Scientist: The target is an NADPH-dependent FMN reductase from Bacteroidales, possibly one domain of it: MSKKVLILSGSPRHRGNSDILCDQFMKGALEAGNEVEKFFIADHNIGYCSACYYCRHHDGECCKKDDMRLLMPKLLEADVIVLATPVYMYSLSAQLKAVIDRAVAQYEVIRDKEMYYIMTAAEDEPNTMDTTLGCLRGWADCIPGSKEMGVIYGKGVYEKGEVLSTPAFNEAYQMGKSVK

The starting minibinder has 75 residues: GEEFIEEGTEEQLRELARYALEFMVANGLMEGGAEEYVDDDDDNFEAIVLSIFRKNLNEEQKEEVKEYYEENIAQ

Predicted starting complex, target first:
């Protein structure tokens, strides 16, 4: 059975190092026979959560009339969610964090997801991504029935395109191919 | 040894980046596919080439790639 794969690309720019890895994951997952969509967050109008609690009083509907309305059904329908981000200041991108915060409106009904994480960072130290991974895992811990299926580390890449010559390039493709 | 990379034009370095990635595939240093990405005007080809030279190639391989560049690209 094919799975529905949603890739959330948190890169601020198209074809940043983490976004390149998203394309490789997508290529592999498509070749494995899945339905795959990459949502490039920065191309969309997604505002910050205002902590207004409207969603708690309106069956999980957010009061903001922006592109989260397009994304939320995809989050609910997906079997597989890939969270991808460059690591900026030891944390995930503002783009991805805005989506994570806004998903609170429906977090109780987002469930039974296979989770993949893709991170890129300029530093090549073993622990450079620990804080970011912890944040991603913290969100997944809020999703009933979530399963962590894989993590891709694109270390030592700063300038756009440096990930092309790293093991992470093929690792992302192979991990996407593993989706069944 | 890597000063020639800083002296290359953007088009020369694009071509060198593609060749270097192909060289890595041909020598079993990586699997293919990345060389097809070396065609976006937004890429920093100098950084890509420097990364390959510093992280992926031994000294003999650097010399071989440099020689190809000097004979076929930097003309």
């Amino acid at each position: 059975m094919s799975k529905k794969v949603l890739i959330l690309s948190g890169s601020p720019r198209h074809r940043g190092n983490s976004d390149i890895l998203c394309d490789q994951f997508m290529k592999g997952a498509l070749e494995a026979g899945n339905e795959v969509e990459k949502f490039f967050i920065a191309d969309h109008n997604i505002g910050y959560c205002s902590a207004c609690y409207y969603c708690r009083h309106h069956d999980g509907e957010c009061c903001k009339k922006d592109d989260m309305r397009l994304l939320m059904p995809k989050l609910l329908e997906a079997d597989v969610i890939v969270l991808a981000t460059p690591v900026y200041m030891y944390s995930l991108s503002a783009q991805l964090k805005a989506v994570i915060d806004r998903a609170v409106a429906q977090y109780e009904v987002i469930r039974d997801k296979e989770m993949y994480y893709i991170m890129t960072a300029a530093e090549d130290e073993p622990n450079t991504m620990d804080t970011t991974l912890g944040c991603l895992r913290g969100w997944a811990d809020c999703i009933p029935g979530s399963k962590e299926m894989g993590v891709i580390y694109g270390k030592g890449v700063y300038e756009k395109g440096e990930v092309l010559s790293t093991p992470a390039f093929n690792e992302a493709y192979q991990m996407g191919k593993s989706v069944k | 040894g890597e000063e020639f990379i800083e002296e290359g034009t953007e088009e020369q370095l694009r071509e060198l980046a593609r060749y270097a990635l192909e060289f890595m595939v041909a020598n079993g240093l990586m699997e293919g596919g990345a060389e097809e990405y070396v065609d976006d005007d937004d890429d920093n080809f100098e950084a890509i080439v420097l990364s390959i030279f510093r992280k992926n190639l031994n000294e003999e391989q650097k010399e071989e790639v440099k020689e190809y560049y000097e004979e076929n690209i930097a003309q």

Where do they meet?

Colleague: Mainly along target residues Glu159 to Asn170, including hydrophobic Leu164 and Phe169, and at nearby Arg15 and Ile20. Every structure and effect on binding here is computed, with an interface score standing in for experiment. Each trial modifies the best design so far, the parent.

Scientist: The first trial makes Asp43Met, Asn44Asp and Gln61Asn. In a binder loop, Asp43 grazes target Arg15 and Asn44 hydrogen-bonds to target Glu159; Gln61, in helix 5, has no steady contact. What happens?

Colleague: Predicted binding is reduced, and no reliable pose emerges. Asp44 might repel target Glu159, but its effect isn't isolated.

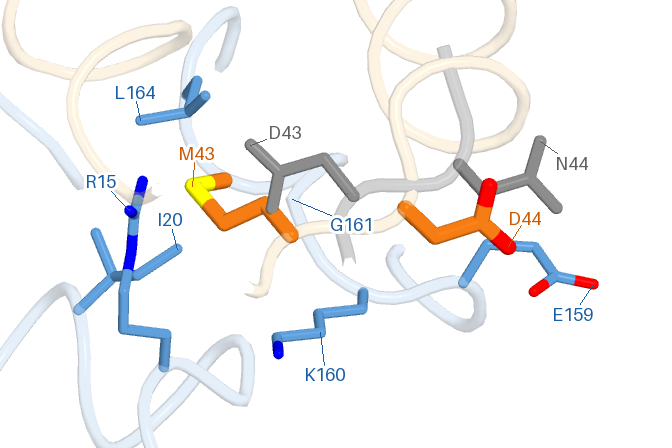
Asn44Asp and Asp43Met overlaid on the parent's pose near target Arg15 and Glu159, with old side chains gray, new ones orange and target residues blue. The close-ups each come from a single predicted structure, whose polar contacts are dashed; the description keeps to bonds found in a majority of the models.

Scientist: What about Glu10Asp, Tyr37Gln and Asp43Met? Glu10 lacks steady contacts, Asp43 grazes target Arg15, and Tyr37 in helix 3 lies against target Arg15, Ile20, Leu164 and Phe169.

Colleague: This comes out ahead in the prediction and becomes the parent. Gln37 hydrogen-bonds to target Arg15 and Gln24 while retaining Leu164 and Phe169. Met43 meets target Gly161 and Leu164, Asn44 gains a backbone hydrogen bond with target Lys160, and Asp10 stays uninvolved. Both polar bonds and nonpolar packing may contribute.

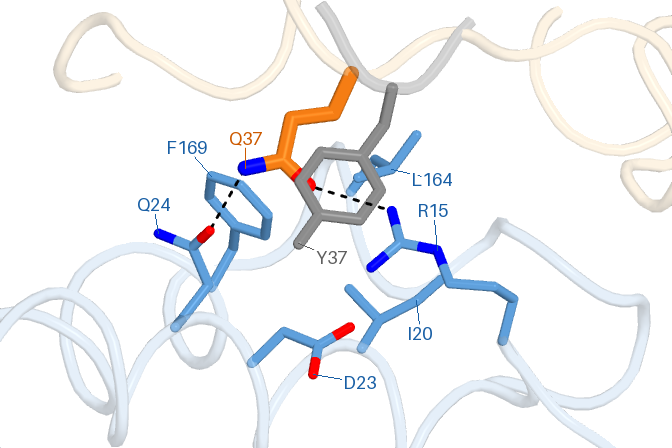
Tyr37Gln among target Arg15, Gln24, Leu164 and Phe169.

Scientist: And Glu22Leu, at a helix 2 position without steady target contact?

Colleague: It is far inferior by the score, with no dependable pose. Interface contacts don't explain the loss.

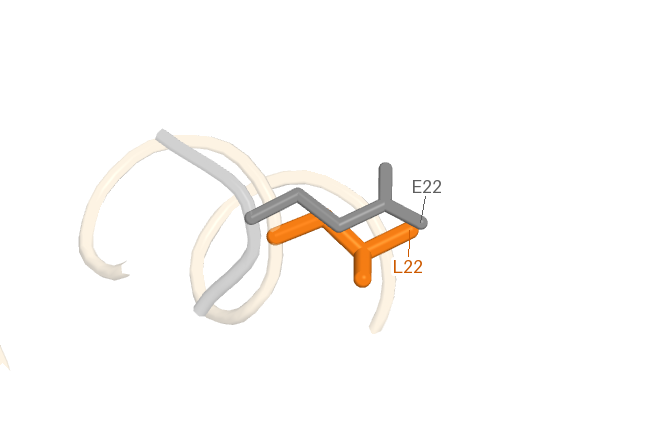
Glu22Leu overlaid on the parent's pose, with no target residue close enough to draw.

Scientist: Next come Met30Leu, Asp39Glu, Met43Asp and Ala47Asp. Met30 brushes target Leu164, Asp39 has no steady partner, Met43 contacts target Gly161 and Leu164, and Ala47 in helix 4 rests on target Glu159 and Glu162.

Colleague: Predicted binding is greatly reduced, and placement is uncertain. A carboxylate beside two target glutamates, and another replacing a nonpolar contact, are plausible causes.

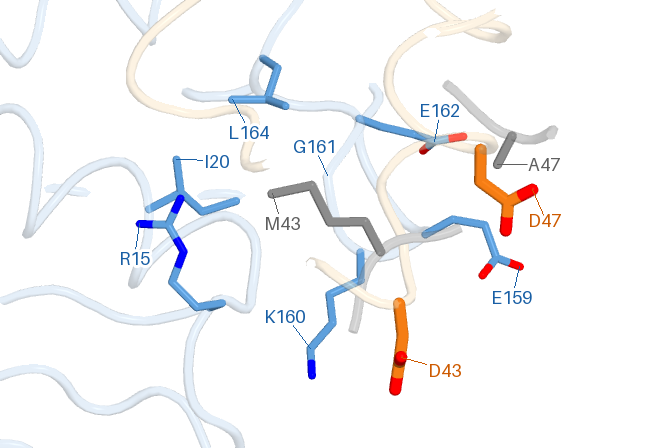
Met43Asp and Ala47Asp overlaid on the parent's pose near target Glu159, Glu162 and Leu164.

Scientist: What does Met43Ser do alone, where methionine touches target Gly161 and Leu164?

Colleague: It is expected to reduce affinity. Serine only skims target Lys160 and Gly161, suggesting that this loop position benefits from a larger, nonpolar side chain.

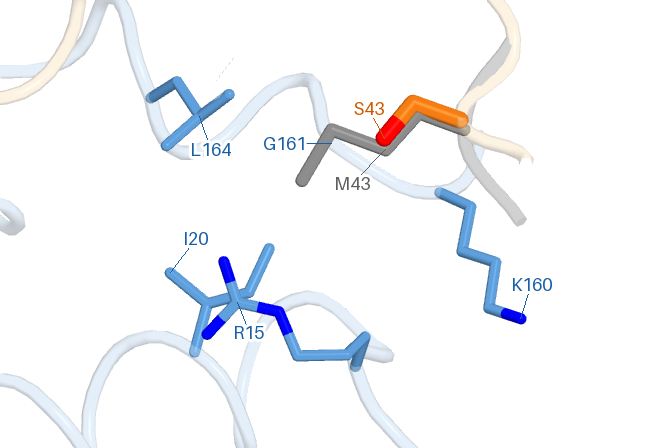
Met43Ser beside target Lys160, Gly161 and Leu164.

Scientist: Take Ala34Met, Asp42Trp and Asn44Lys. Ala34 in helix 3 sits against target Leu164 and Phe169, Asp42 forms a salt bridge with target Lys160, and Asn44 bonds to target Glu159 and the Lys160 backbone.

Colleague: The variant comes out far behind in the prediction, without a trustworthy pose. Tryptophan cannot keep the salt bridge, and methionine may crowd the hydrophobic patch, but the effects can't be separated.

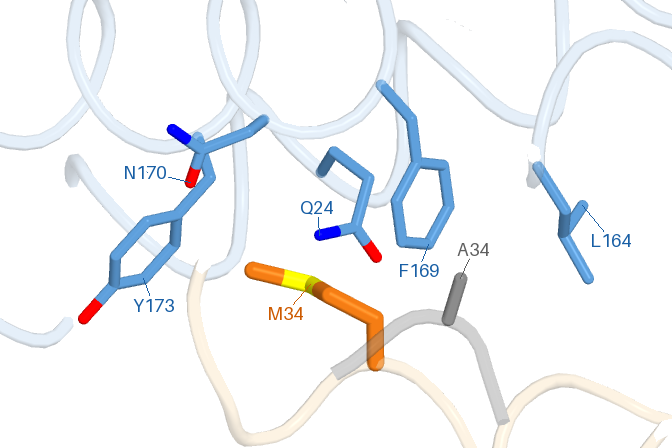
Ala34Met near target Leu164, Phe169 and Asn170.

Scientist: How about Met30Leu, Glu31Ala, Asp42Glu and Glu46Arg? In the loops, Met30 brushes target Leu164, Glu31 touches target Asn170 and Asp42 pairs with target Lys160. Glu46, in helix 4, has no steady contact.

Colleague: Predicted binding is improved, and all four carry forward. Leu30 and the unchanged Met24 now contact target Ser165. Ala31 and Glu42 keep their predecessors' partners, while Arg46 finds none. Closer packing around target Ser165 may help, though no single replacement can take credit.

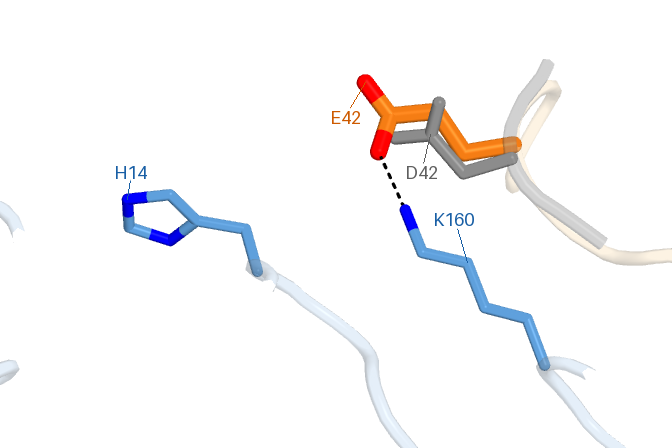
Asp42Glu with target His14 and Lys160.

Scientist: Now Gly33Tyr, Gln37Met and Lys55Ser. Loop residue Gly33 grazes target Phe169, Gln37 bonds to target Arg15 and contacts Leu164 and Phe169, and Lys55 in helix 4 bonds to the target's Gly156 backbone.

Colleague: By the score, this is far inferior. Tyr33 reaches target Phe169, Met37 keeps the hydrophobic contacts and Ser55 meets target Ser165, but both hydrogen bonds disappear. The binder shifts, taking its Leu21, Met24 and Leu30 off Ser165. New contacts around target Phe169 and Asn170 apparently cannot compensate.

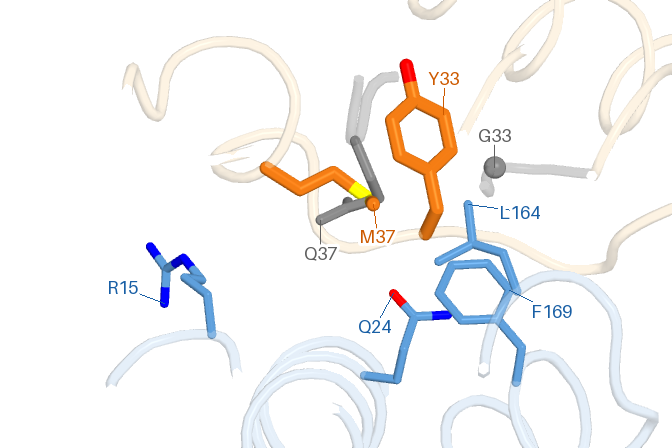
Gln37Met and Gly33Tyr near target Arg15, Leu164 and Phe169.

Scientist: Consider Ala34Trp, Gln37Tyr, Asn44Asp and Lys55Gly. Ala34 and Gln37 cover target Leu164 and Phe169, while Gln37, Asn44 and Lys55 hydrogen-bond to target Arg15, Glu159 and Gly156, respectively.

Colleague: Predicted binding is essentially unchanged, so the parent stays. Trp34 touches target Phe169, Tyr37 packs broadly and bonds to target Gln24, and binder Glu36 gains salt bridges with target Arg15 and Lys27. These gains may offset the costs: Asp44 sits near the like-charged target Glu159, Gly55 loses its partner, and packing at target Ser165 thins.

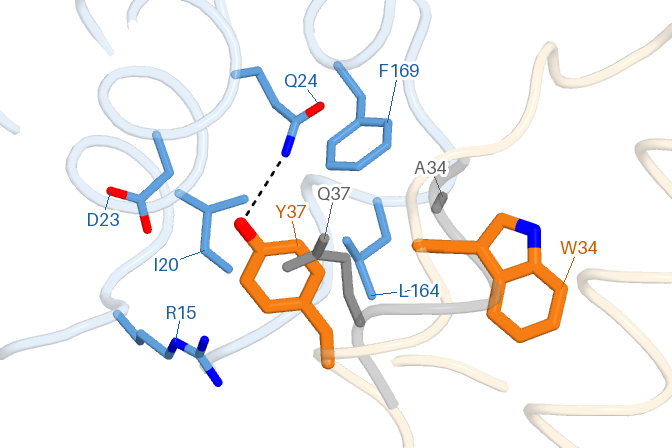
Gln37Tyr and Ala34Trp among target Arg15, Gln24, Leu164 and Phe169.

Scientist: What of Asp40Phe, Glu42Tyr, Met43Lys and Asn44Tyr, all in one loop? Asp40 and Glu42 pair with target Arg15 and Lys160, Met43 now touches target Ile20 and Leu164, and Asn44 bonds to target Glu159 and Lys160.

Colleague: They are expected to reduce affinity sharply, and the pose is unresolved. Removing both acids and adding lysine probably suits the target's positive Arg15 and Lys160 poorly.

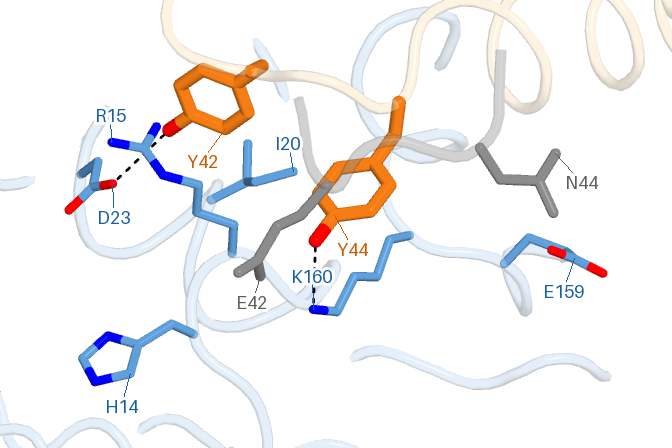
Asn44Tyr and Glu42Tyr near target Arg15, Glu159 and Lys160.

Scientist: And Met24Phe, Ala34Met and Lys55His? Met24 in helix 2 contacts target Ser165, Ala34 meets target Leu164 and Phe169, and Lys55 bonds to target Gly156.

Colleague: That combination falls far behind in the prediction, with no reliable placement. Added bulk at binder positions 24 and 34, or histidine's shorter reach, could be responsible.

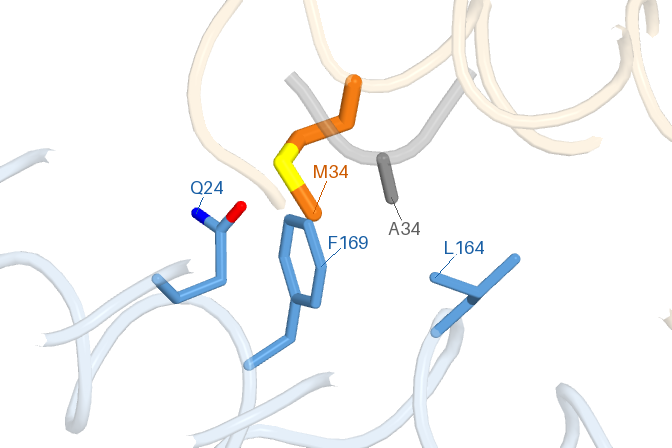
Ala34Met overlaid on the parent's pose beside target Gln24, Leu164 and Phe169.

Scientist: What if Ala34Lys alone replaces that alanine facing target Leu164 and Phe169?

Colleague: Predicted binding is greatly reduced. Lys34 makes no steady contact, and binder Gln37 loses target Arg15 and Leu164. A long, charged side chain seems to fit this hydrophobic patch badly and to unsettle its neighbor.

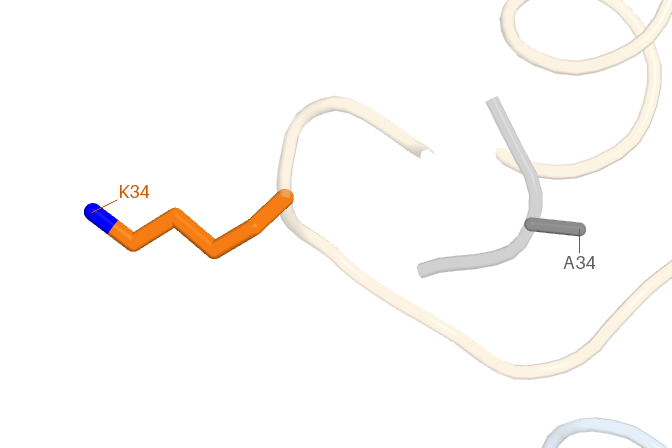
Ala34Lys with the parent overlaid on the new pose and no target residue close enough to draw.

Scientist: Next are Ala34Ser, Glu42Asp, Ile48Met and Lys55Gly. Their old target partners are Leu164 and Phe169 for Ala34, Lys160 for Glu42, Gly161 for Ile48 in helix 4, and Gly156 for Lys55.

Colleague: The result is far inferior by the score and has no convincing pose. Serine brings polarity to a hydrophobic patch, and glycine may loosen helix 4, but the cause remains uncertain.

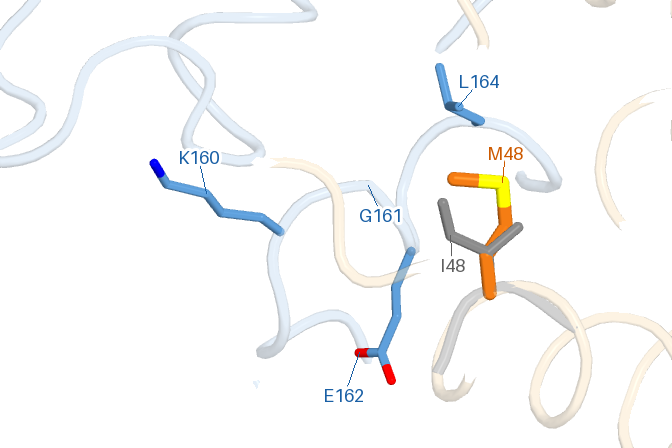
Ile48Met overlaid on the parent's pose near target Gly161 and Glu162.

Scientist: How does Met43Leu fare, with the loop methionine lying against target Ile20 and Leu164?

Colleague: It comes out far ahead in the prediction and becomes the parent. Leu43 rests against target Lys160 instead, and binder Glu42 gains contact with target Arg15. Branched, less flexible leucine may seat the loop better, though these contacts hardly explain so large a gain.

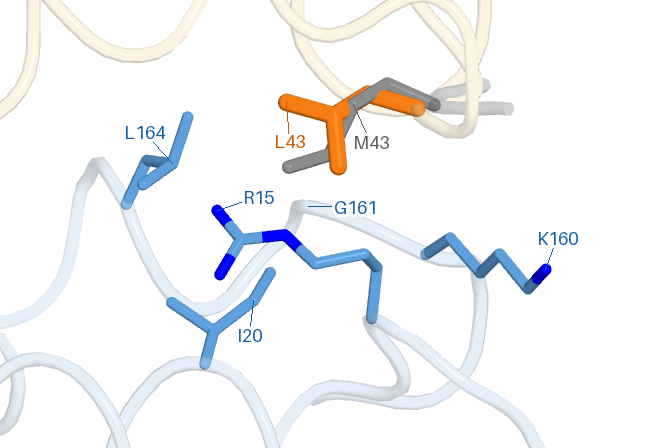
Met43Leu among target Arg15, Ile20, Lys160 and Leu164.

Scientist: What about Leu30Gln, Glu42Tyr and Ile52Asn? Leu30 and helix 4's Ile52 contact target Ser165, while Glu42 touches target Arg15 and pairs with Lys160.

Colleague: A large drop in affinity is expected. Gln30 and binder Asn56 gain hydrogen bonds to the target backbone, but Tyr42 and Asn52 only graze target Lys160 and Ser165. The lost salt bridge and packing probably outweigh those bonds.

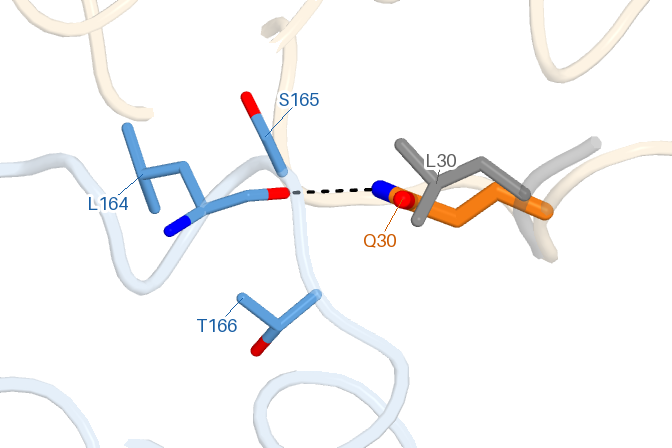
Leu30Gln beside target Leu164, Ser165 and Thr166.

Scientist: And Ala34Tyr, at the helix 3 contact with target Leu164 and Phe169?

Colleague: It is inferior by the score. Tyr34 loses Leu164 and scarcely reaches Phe169, although binder Leu43 gains target Gly161. The ring probably fits less well than alanine's methyl group in this parent.

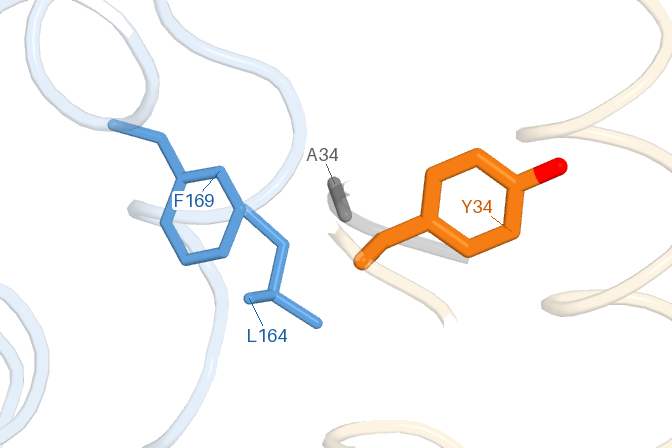
Ala34Tyr with target Leu164 and Phe169.

Scientist: Which design is best overall?

Colleague: The one carrying Glu10Asp, Met30Leu, Glu31Ala, Tyr37Gln, Asp42Glu, Asp43Leu and Glu46Arg. It is far superior to the start by the score, with a confidently predicted interface: GEEFIEEGTDEQLRELARYALEFMVANGLLAGGAEEQVDDDELNFRAIVLSIFRKNLNEEQKEEVKEYYEENIAQ

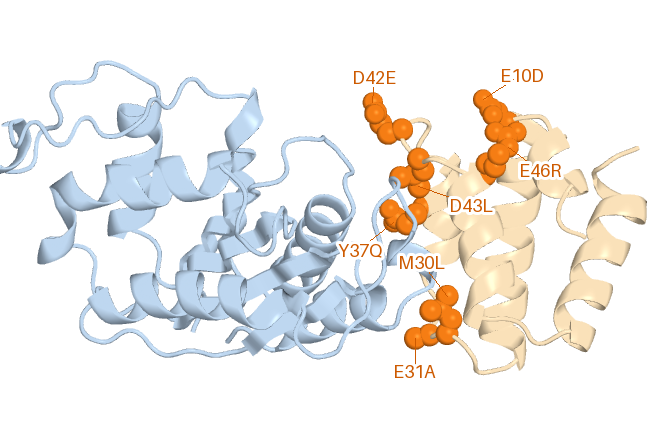
The final complex, with the target pale blue, the binder pale orange and side chains that differ from the start as orange spheres.

Scientist: So what does this target want from a binder?

Colleague: Single replacements give the clearest evidence: the predictions favor leucine at binder position 43, over methionine and especially serine, and small, nonpolar Ala34 against target Leu164 and Phe169. Tryptophan at 34 is tolerated in one combination, so context matters. They also favor Glu22 over leucine, despite its lack of target contact.

Grouped replacements suggest, less firmly, acids at binder positions 40 and 42 for target Arg15 and Lys160, and hydrogen-bonding side chains at 37, 44 and 55 for target Arg15, Glu159 and Gly156. The favored design also places nonpolar Leu21, Met24, Leu30 and Ile52 around target Ser165, with Ala47 and Ile48 against the target's Glu159 to Glu162 stretch. The predictions argue against lysine or, usually, bulk at 34, aromatics replacing the loop's acids, and an acid at 47 facing the target's glutamates.